# Redesigning an antibody interface with CheY

The target is the chemotaxis protein CheY from Pseudomonadota: MYRLMIVDDSMIIRNRISRTTEEQFSVVCMAKNGKEAIDLCKKYQPDIVTIDLTMPEMDGIETIPKLLEVHPSVQILVVSALNDEATGLEALELGASGFLTKPFTENGLLKALNEIVEFIEEED

The starting binder is an antibody Fv: VH: QVQLVQSGAEVKKPGASVKVSCKAFGYSFLFRFYHWVRQAPGQGLEWVGWILPEAGWTNYAQKFQGRVTMTRDTSISTAYMELSRLRSDDTAVYYCARRNRPPHRLDIWGQGTMVTVSS VL: DIQMTQSPSSVSASVGDRVTIACRASESISKRLNWYQQRPGKAPQLLIYAASRLQSGVPSRFSGSGSGTDFTLTINSLQPEDFATYYCQQNSIRSSTFGGGTKLEIK

Folding the sequences together gives this model.
Amino acid sequence: MYRLMIVDDSMIIRNRISRTTEEQFSVVCMAKNGKEAIDLCKKYQPDIVTIDLTMPEMDGIETIPKLLEVHPSVQILVVSALNDEATGLEALELGASGFLTKPFTENGLLKALNEIVEFIEEED
Amino acid sequence: QVQLVQSGAEVKKPGASVKVSCKAFGYSFLFRFYHWVRQAPGQGLEWVGWILPEAGWTNYAQKFQGRVTMTRDTSISTAYMELSRLRSDDTAVYYCARRNRPPHRLDIWGQGTMVTVSS
Amino acid sequence: DIQMTQSPSSVSASVGDRVTIACRASESISKRLNWYQQRPGKAPQLLIYAASRLQSGVPSRFSGSGSGTDFTLTINSLQPEDFATYYCQQNSIRSSTFGGGTKLEIK
């Protein structure tokens, strides 16, 4: 079971992602900001991180390369509003594996995570 | 195997539109960029644009802005390029190609679709 | 936008020769430069990416070098299957530009 970390400043969204994914993924930690995400990523070494780019400040974009620094093999699913194209493209350039647009359905979230899993396994 | 399969050749009159499809097999579709590149007979490669299927984001070469629309259907892993107000100098083979994750490169190409625009 | 200038536009060579093809970007593109081979009637195929990395399955007689604005594709000990057209490409997240191509012909 792949190990998941959830990064979002909204407790409601963190809990929704956790509940939606808990049957298929091991949610090993949750973070409310980028600083916390880096510390927890170093400690728990998750396979997949969901990270919200609409969090206040620089932490979404700045966080991605720092996650990869402490855990080079981590796959990062960016969660972003559809109209934030410039930031989303920058995240992908910095090494994010994919993105999920807000608002998202439960099936949309699971499809996105399963695409990352298939992407990881295709490298075999 | 990973491959891109494009729709068949098209013959069109000036002023018409053409829509070319590109179906992806054997890998995830959502998180890779799909580029469209054309080649007029005897000429070099010309970039038309890209689409990112998850969000439907697109970027088009300036030359095609206003005449090209790229779309996708994620349920069947298919990207589309539609070119409108066709002219005779739009006659070309149109390729779709997958951009791999960094370092970015077009590692998988479709077989190409010949579009002929003639009176 | 970034322009890619490729030279020469054509070259004639014999089997066993060493051939060098140049590509120049109008501004620095770091190592975001790829090389493709296209045989007549076929889709292009990736040879080299990130200026110098060989794509899987590509023979070691192909090599790439350069960074910034000036890039080179080298084919050592030319083989009959290498007679084709070669394209350089800059590729950023936002856009792509191809060079004009270099046709490599048998002498």

The site on CheY spans a helix carrying Leu89, Leu92 and Glu93, a strand around Phe99, and an acidic helix where Phe119 sits among glutamates. At the start, the antibody engages it mostly through its heavy-chain binding loops (CDRs). VH Phe33, VH Trp50 and VH Trp57 gather around Leu89, while VH Phe31 lies between the strand and the acidic helix.

Antibody residues are labelled VH or VL and numbered sequentially along each chain; unlabelled residues belong to CheY. Every structure and outcome here is computed, and none has been tested by experiment.

1. In what direction, if any, would VH Arg101Trp move binding to CheY? Prediction: neither way; it stays about level with the start. In CDR-H3, the arginine rests against Phe119 and forms a salt bridge with Glu123. Tryptophan gives up the charge pair but lies against both Phe119 and Ser97, possibly an even trade. The starting design remains the running best.

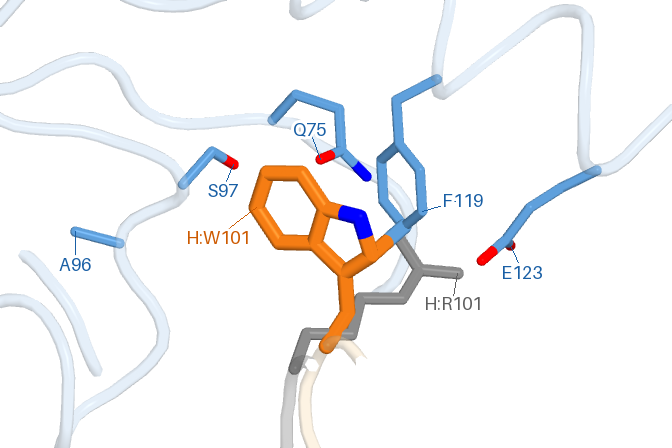
VH Arg101Trp, with the old side chain in gray, the new one in orange, and CheY residues including Ser97, Phe119 and Glu123 in blue. These views use one predicted model apiece and draw its polar contacts as dashes; only those that persist from model to model count as bonds in the text.

2. Could VH Ser28Asp with VH Trp57Ser cost the binder some of its grip? Prediction: yes, the grip loosens greatly. In the running best, the CDR-H1 serine touches Glu115, and the CDR-H2 tryptophan covers Glu85, Gly88, Leu89 and Phe99 while hydrogen bonding to the Leu82 backbone. The variant cannot be placed reliably on CheY. Losing the broad ring is a plausible cause, as is putting an acid beside Glu115. Both changes are dropped.

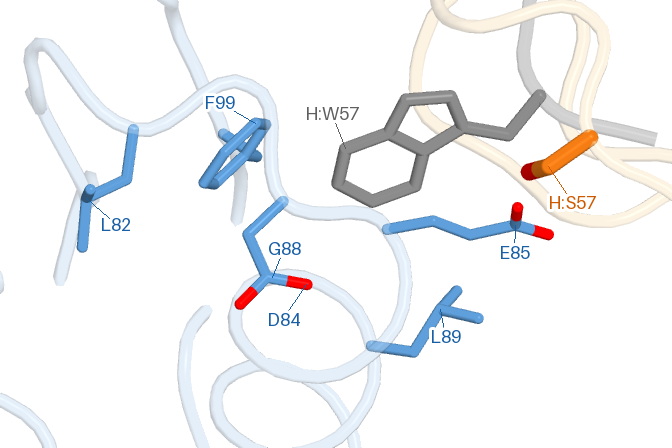
VH Trp57Ser beside CheY Leu82, Glu85, Leu89 and Phe99.

3. What is the binding consequence of VH Phe29Lys, VH Phe31Lys and VH Glu54Val together? Prediction: sharply reduced binding. Beforehand, the VH Phe29 backbone bonds to Glu115, VH Phe31 nestles among Leu77, Gly98, Ala112, Glu115 and Ile116, and VH Glu54 meets Phe99 and Leu100. No trustworthy arrangement emerges afterwards. Burying lysine's charge in a largely nonpolar recess may be costly, though none of these changes is tested alone. The starting design stands.

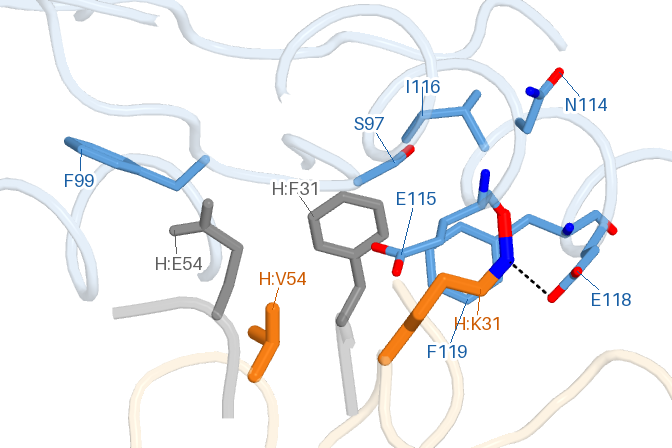
VH Phe31Lys and VH Glu54Val with CheY Phe99, Glu115, Ile116 and Phe119.

4. Is the effect of VH Pro102Arg on affinity positive, negative or null? Prediction: positive. This CDR-H3 proline only grazes Leu92, whereas arginine reaches the backbone of Val74 and Gly95. Exposed loop carbonyls are good partners for its hydrogen bond donors, which probably explains the gain in this setting. Elsewhere, VH Ser28 picks up Glu118 and VH Phe31 picks up Phe119, while VH Glu54 leaves Leu100. This variant becomes the running best.

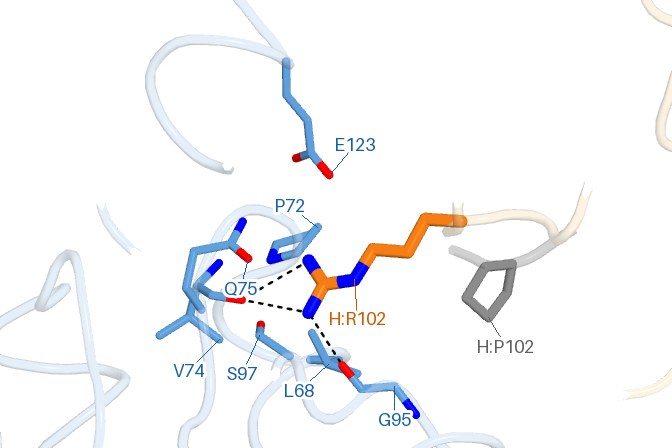
VH Pro102Arg near CheY Val74, Gly95 and Glu123.

5. Does combining VH Ser28Gly, VH Phe31Gln and VH Leu52Phe leave binding intact? Prediction: yes, and it improves it. Glycine sheds the serine's packing but keeps its backbone bond to Glu118. Glutamine gives up Leu77, Ala112 and Ile116, stays against Gly98, Glu115 and Phe119, and hydrogen bonds to the Phe99 backbone, while its own backbone bonds to Glu115. In CDR-H2, phenylalanine settles on Leu92 and Phe99, where leucine hardly reached Leu92. VH Arg32 also gains a salt bridge to Glu118. The credit cannot be divided, and all three changes carry forward.

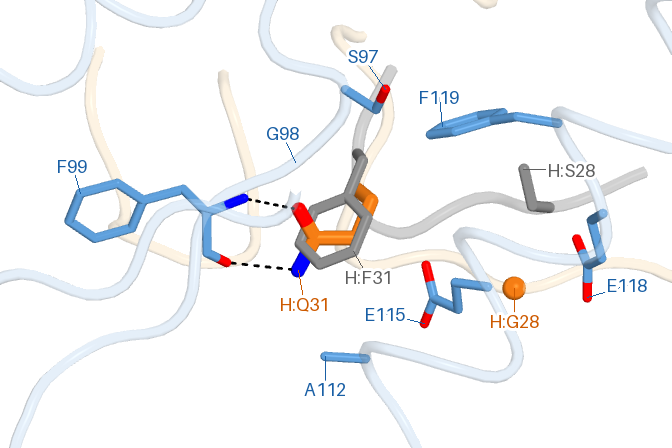
VH Phe31Gln and VH Ser28Gly with CheY Phe99, Glu115 and Glu118.

6. Which way, if any, would VH Gly28Ser, VH Gln31Phe and VH Arg102Pro move binding? Prediction: downward. These reversals leave only VH Leu52Phe in place. Serine bonds to Glu115 and phenylalanine refills its recess, but the bond to the Phe99 backbone goes. Proline touches Glu93 in place of arginine's links to Val74, Gly95 and Glu123. The salt bridges from VH Arg32 to Glu118 and VL Arg94 to Glu93 also break. The added contacts apparently cannot repay these polar losses, and the running best holds.

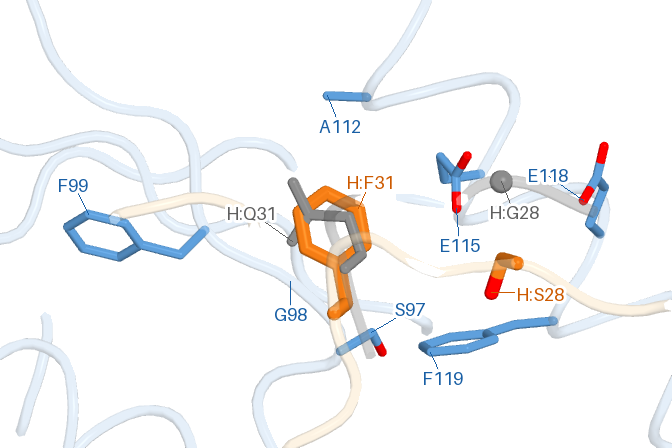
VH Gln31Phe and VH Gly28Ser with CheY Phe99, Ala112, Glu115 and Glu118.

7. Could VH Arg102Pro with VL Arg94Lys weaken the binder's hold? Prediction: no, the hold stays much as before. Proline rests on Gly95 without arginine's polar links, and the CDR-L3 lysine lets go of Glu93. New contacts may compensate: VL Ile93 meets Leu89 and bonds through its backbone to Glu93, and VH Glu54 regains Leu100. The value of VH Arg102 thus seems to depend on its surroundings. Neither change is kept.

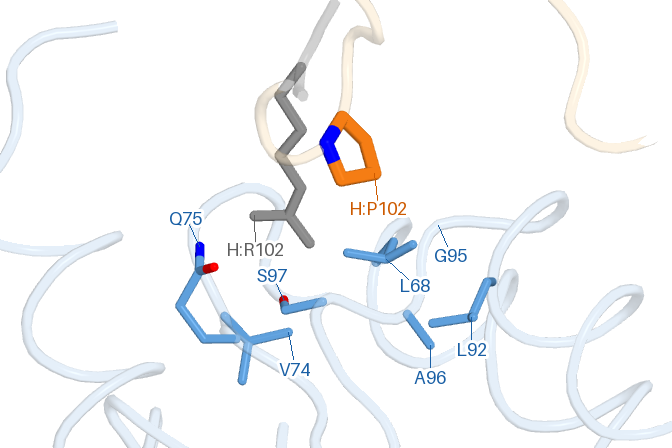
VH Arg102Pro near CheY Val74, Leu92 and Gly95.

8. How would you sum up the effect of VH Arg102Trp? Prediction: essentially unaltered binding. Tryptophan replaces the links to Val74, Gly95 and Glu123 with packing on Gly95 and a hydrogen bond to the Glu93 backbone. VL Arg32 gains a salt bridge to Glu93, while VH Arg101 loses Ser97 and VH Asp107 comes near the like-charged Glu122. Gains and losses appear to cancel, so the arginine stays.

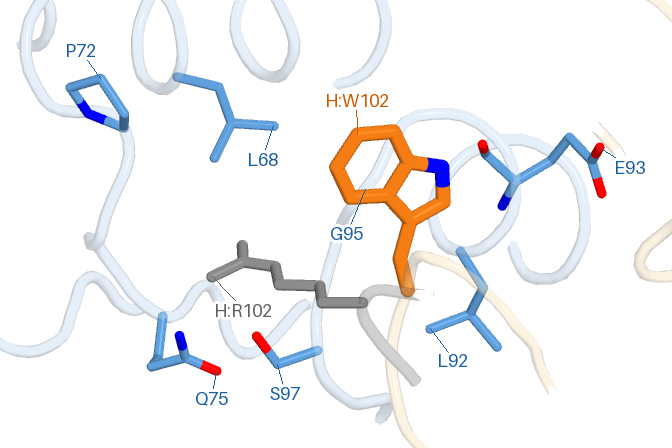
VH Arg102Trp beside CheY Glu93, Gly95 and Ser97.

9. Is the joint effect of VH Arg32Ile, VH Asn100Leu and VH Arg101Gly positive, negative or null? Prediction: negative. In CDR-H1, isoleucine keeps the contact with Phe119 but cannot form salt bridges to Glu118 and Glu122. Leucine, like the asparagine before it, only skims Glu122. Glycine abandons Gln75, Gly95, Ser97, Phe119 and Glu123. Removing two positive charges opposite an acidic helix is a likely explanation, and the variant is set aside.

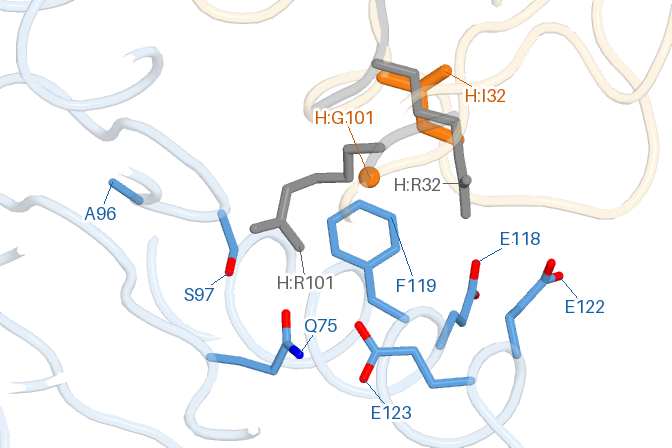
VH Arg101Gly and VH Arg32Ile facing CheY Glu118, Phe119, Glu122 and Glu123.

10. Does VH Arg99Leu with VH His104Phe leave binding intact? Prediction: yes, and binding strengthens. Neither original CDR-H3 residue has a lasting contact with CheY. Phenylalanine now leans on Glu93, while leucine remains out of contact. Meanwhile VH Phe52 loses Leu92, and VH Arg101 loses its Glu123 salt bridge and a hydrogen bond to Ser97. The contacts do not readily explain the gain, which might come from the loop's shape. Both changes join the running best.

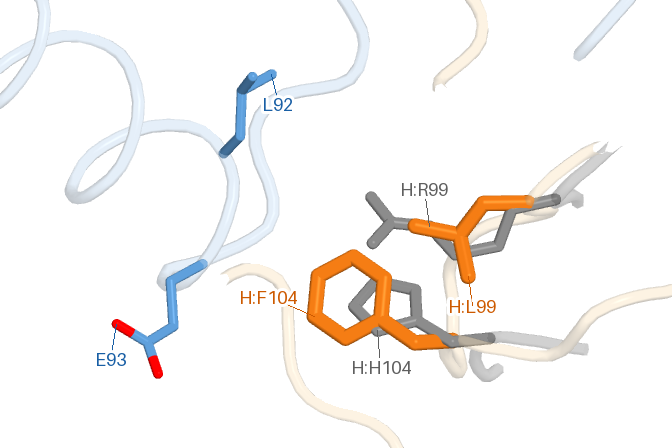
VH His104Phe and VH Arg99Leu with CheY Leu92 and Glu93.

11. In what direction, if any, would VH Tyr27Arg shift binding? Prediction: it stays roughly put. The CDR-H1 tyrosine just brushes Glu118. Arginine lies against that residue and forms salt bridges with Glu121 and Glu122. Charge pairs at an interface's edge compete with water, which may be why they add so little here. The tyrosine is retained.

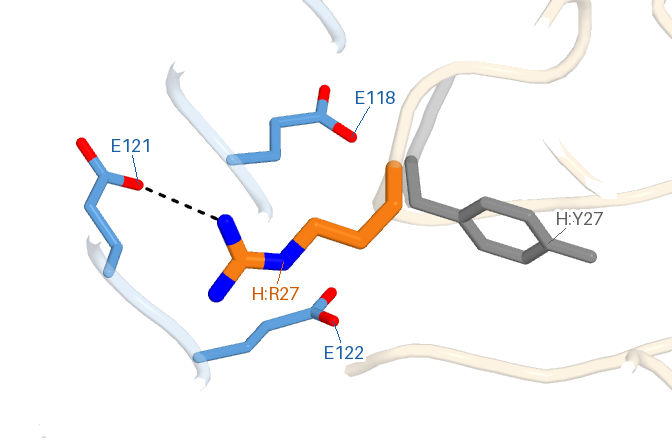
VH Tyr27Arg beside CheY Glu118, Glu121 and Glu122.

12. Could VH Arg32Phe with VH Arg102Tyr cost the binder some grip? Prediction: yes, it loosens. Phenylalanine loses the salt bridges to Glu118 and Glu122 and even the contact with Phe119. Tyrosine only grazes Leu92, Glu93 and Gly95, where arginine bonded to Pro72, Val74, Gly95 and Ser97 and paired with Glu123. Since VH Arg102 proved replaceable earlier, suspicion leans toward the loss of VH Arg32, though either could contribute. Both arginines stay.

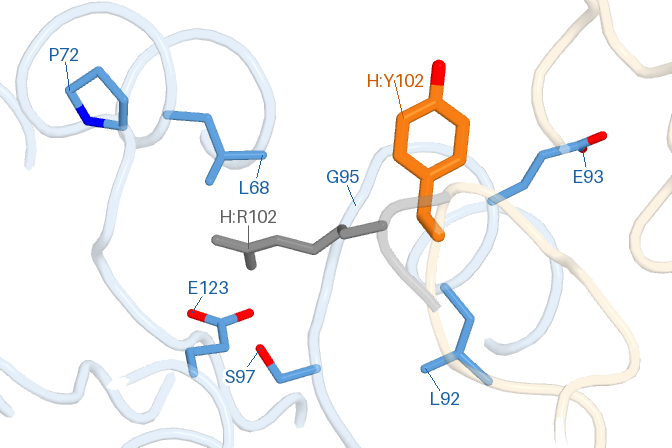
VH Arg102Tyr near CheY Pro72, Gly95, Ser97 and Glu123.

13. What does VH Tyr27Trp mean for binding? Prediction: no real change. Both rings make only glancing contact with Glu118, so the larger one seems to find no extra surface to cover. The running best is unchanged.

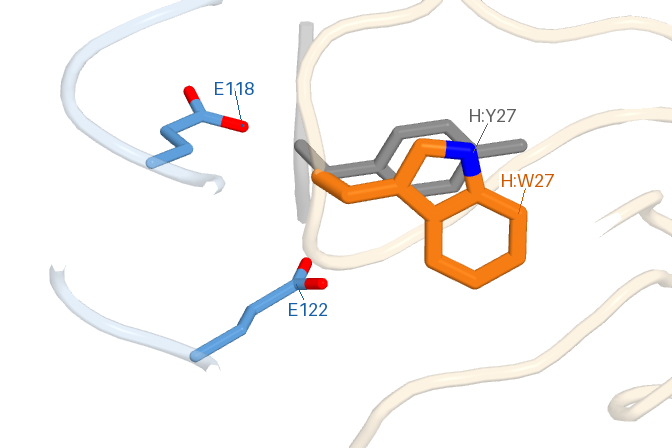
VH Tyr27Trp near CheY Glu118 and Glu122.

14. Is the effect of VH Leu30Thr with VH Arg101Asn on affinity positive, negative or null? Prediction: close to null. Threonine exchanges leucine's packing on Lys111 and Glu115 for a hydrogen bond to Glu115, keeping the existing backbone bond. Asparagine scarcely reaches Ala96, Ser97 and Phe119, all of which arginine engaged. As in the first variant, VH Arg101 looks less essential than its contacts suggest. Neither change is adopted.

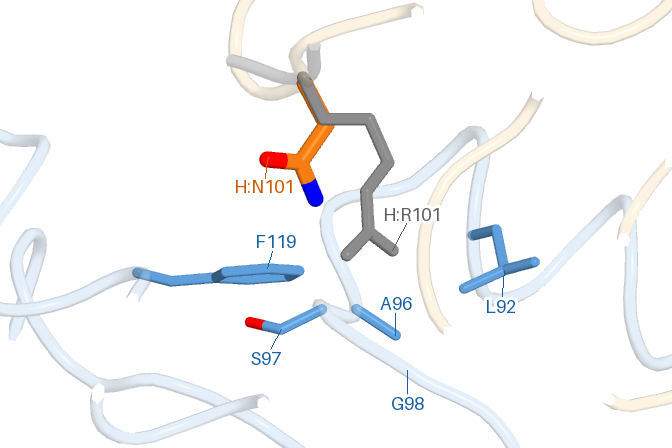
VH Arg101Asn beside CheY Ala96, Ser97 and Phe119.

15. Do VH Gln31Asn, VH Arg32Lys and VH Thr58Arg leave binding intact? Prediction: no, together they impair it. Asparagine preserves glutamine's hydrogen bonds and touches Phe99, but no longer lies against Glu115 or Phe119. Lysine keeps arginine's charge yet holds none of Glu118, Phe119 or Glu122. The new CDR-H2 arginine, like threonine, hardly meets Glu85. New bonds from VH Glu54 to Thr101 do not rescue the variant. Reach and shape in CDR-H1 probably matter, and the changes are discarded.

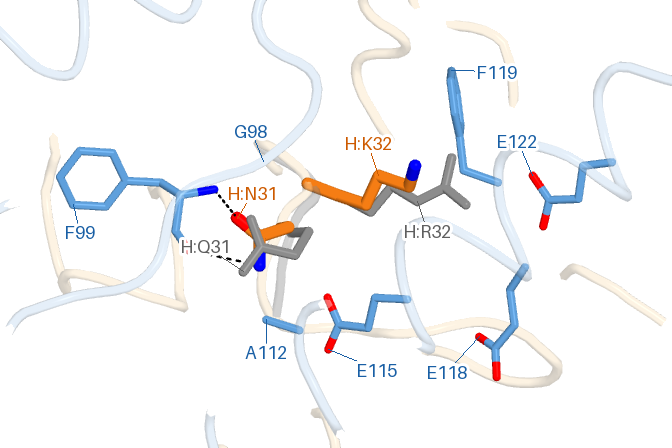
VH Gln31Asn and VH Arg32Lys with CheY Phe99, Glu115, Glu118, Phe119 and Glu122.

16. Which way, if any, would VH Tyr27Asn with VH Leu30Lys move binding? Prediction: it stays about where it is. Asparagine is as marginal against Glu118 as tyrosine. Lysine loses leucine's packing on Lys111 and Glu115 but retains the backbone bond to Glu115, which may be what counts at this position. The running best is kept.

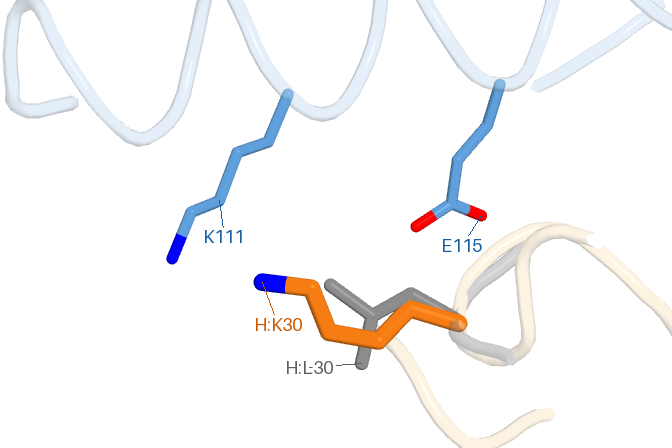
VH Leu30Lys beside CheY Lys111 and Glu115.

The best design overall is variant 10, carrying VH Ser28Gly, VH Phe31Gln, VH Leu52Phe, VH Arg99Leu, VH Pro102Arg and VH His104Phe. Its interface is modelled with confidence, and it is predicted to bind far better than the start.

Its sequence is: VH: QVQLVQSGAEVKKPGASVKVSCKAFGYGFLQRFYHWVRQAPGQGLEWVGWIFPEAGWTNYAQKFQGRVTMTRDTSISTAYMELSRLRSDDTAVYYCARLNRRPFRLDIWGQGTMVTVSS VL: DIQMTQSPSSVSASVGDRVTIACRASESISKRLNWYQQRPGKAPQLLIYAASRLQSGVPSRFSGSGSGTDFTLTINSLQPEDFATYYCQQNSIRSSTFGGGTKLEIK

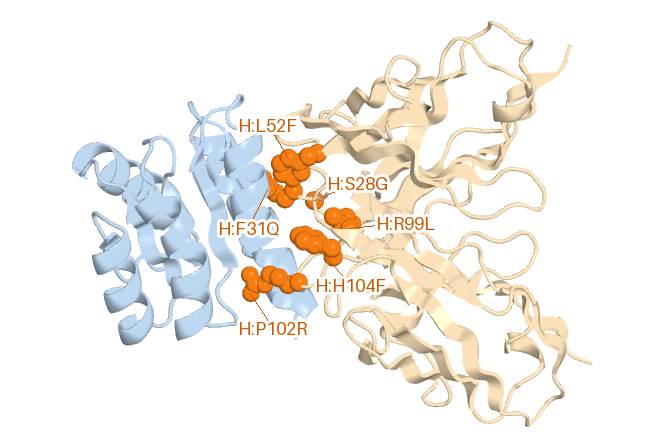
The whole final complex, with CheY in pale blue, the antibody in pale orange, and side chains that differ from the start as orange spheres.

So what does CheY want from a binder? Over Leu89, Leu92 and Phe99, the predictions favor an aromatic cover, supplied by VH Phe33, VH Trp50, VH Phe52 and VH Trp57. Along the acidic helix they favor long polar side chains: VH Gln31 spans Glu115 and the Phe99 backbone, and VH Arg32 pairs with Glu118 and Glu122. Every variant replacing that arginine fares worse, even with lysine, although each carries other changes too.

In CDR-H3, the predictions favor VH Arg102 reaching CheY's loop backbone, though proline and tryptophan can match it in some settings, and they favor VH Leu99 and VH Phe104 as a pair. VH positions 27, 30 and 101 tolerate quite different side chains without a predicted gain. The changes to avoid, all judged from combinations, are stripping arginines from opposite the acidic helix, shortening VH Gln31, putting lysine at that position, and shrinking VH Trp57. The last two appear in the variants with the largest predicted losses.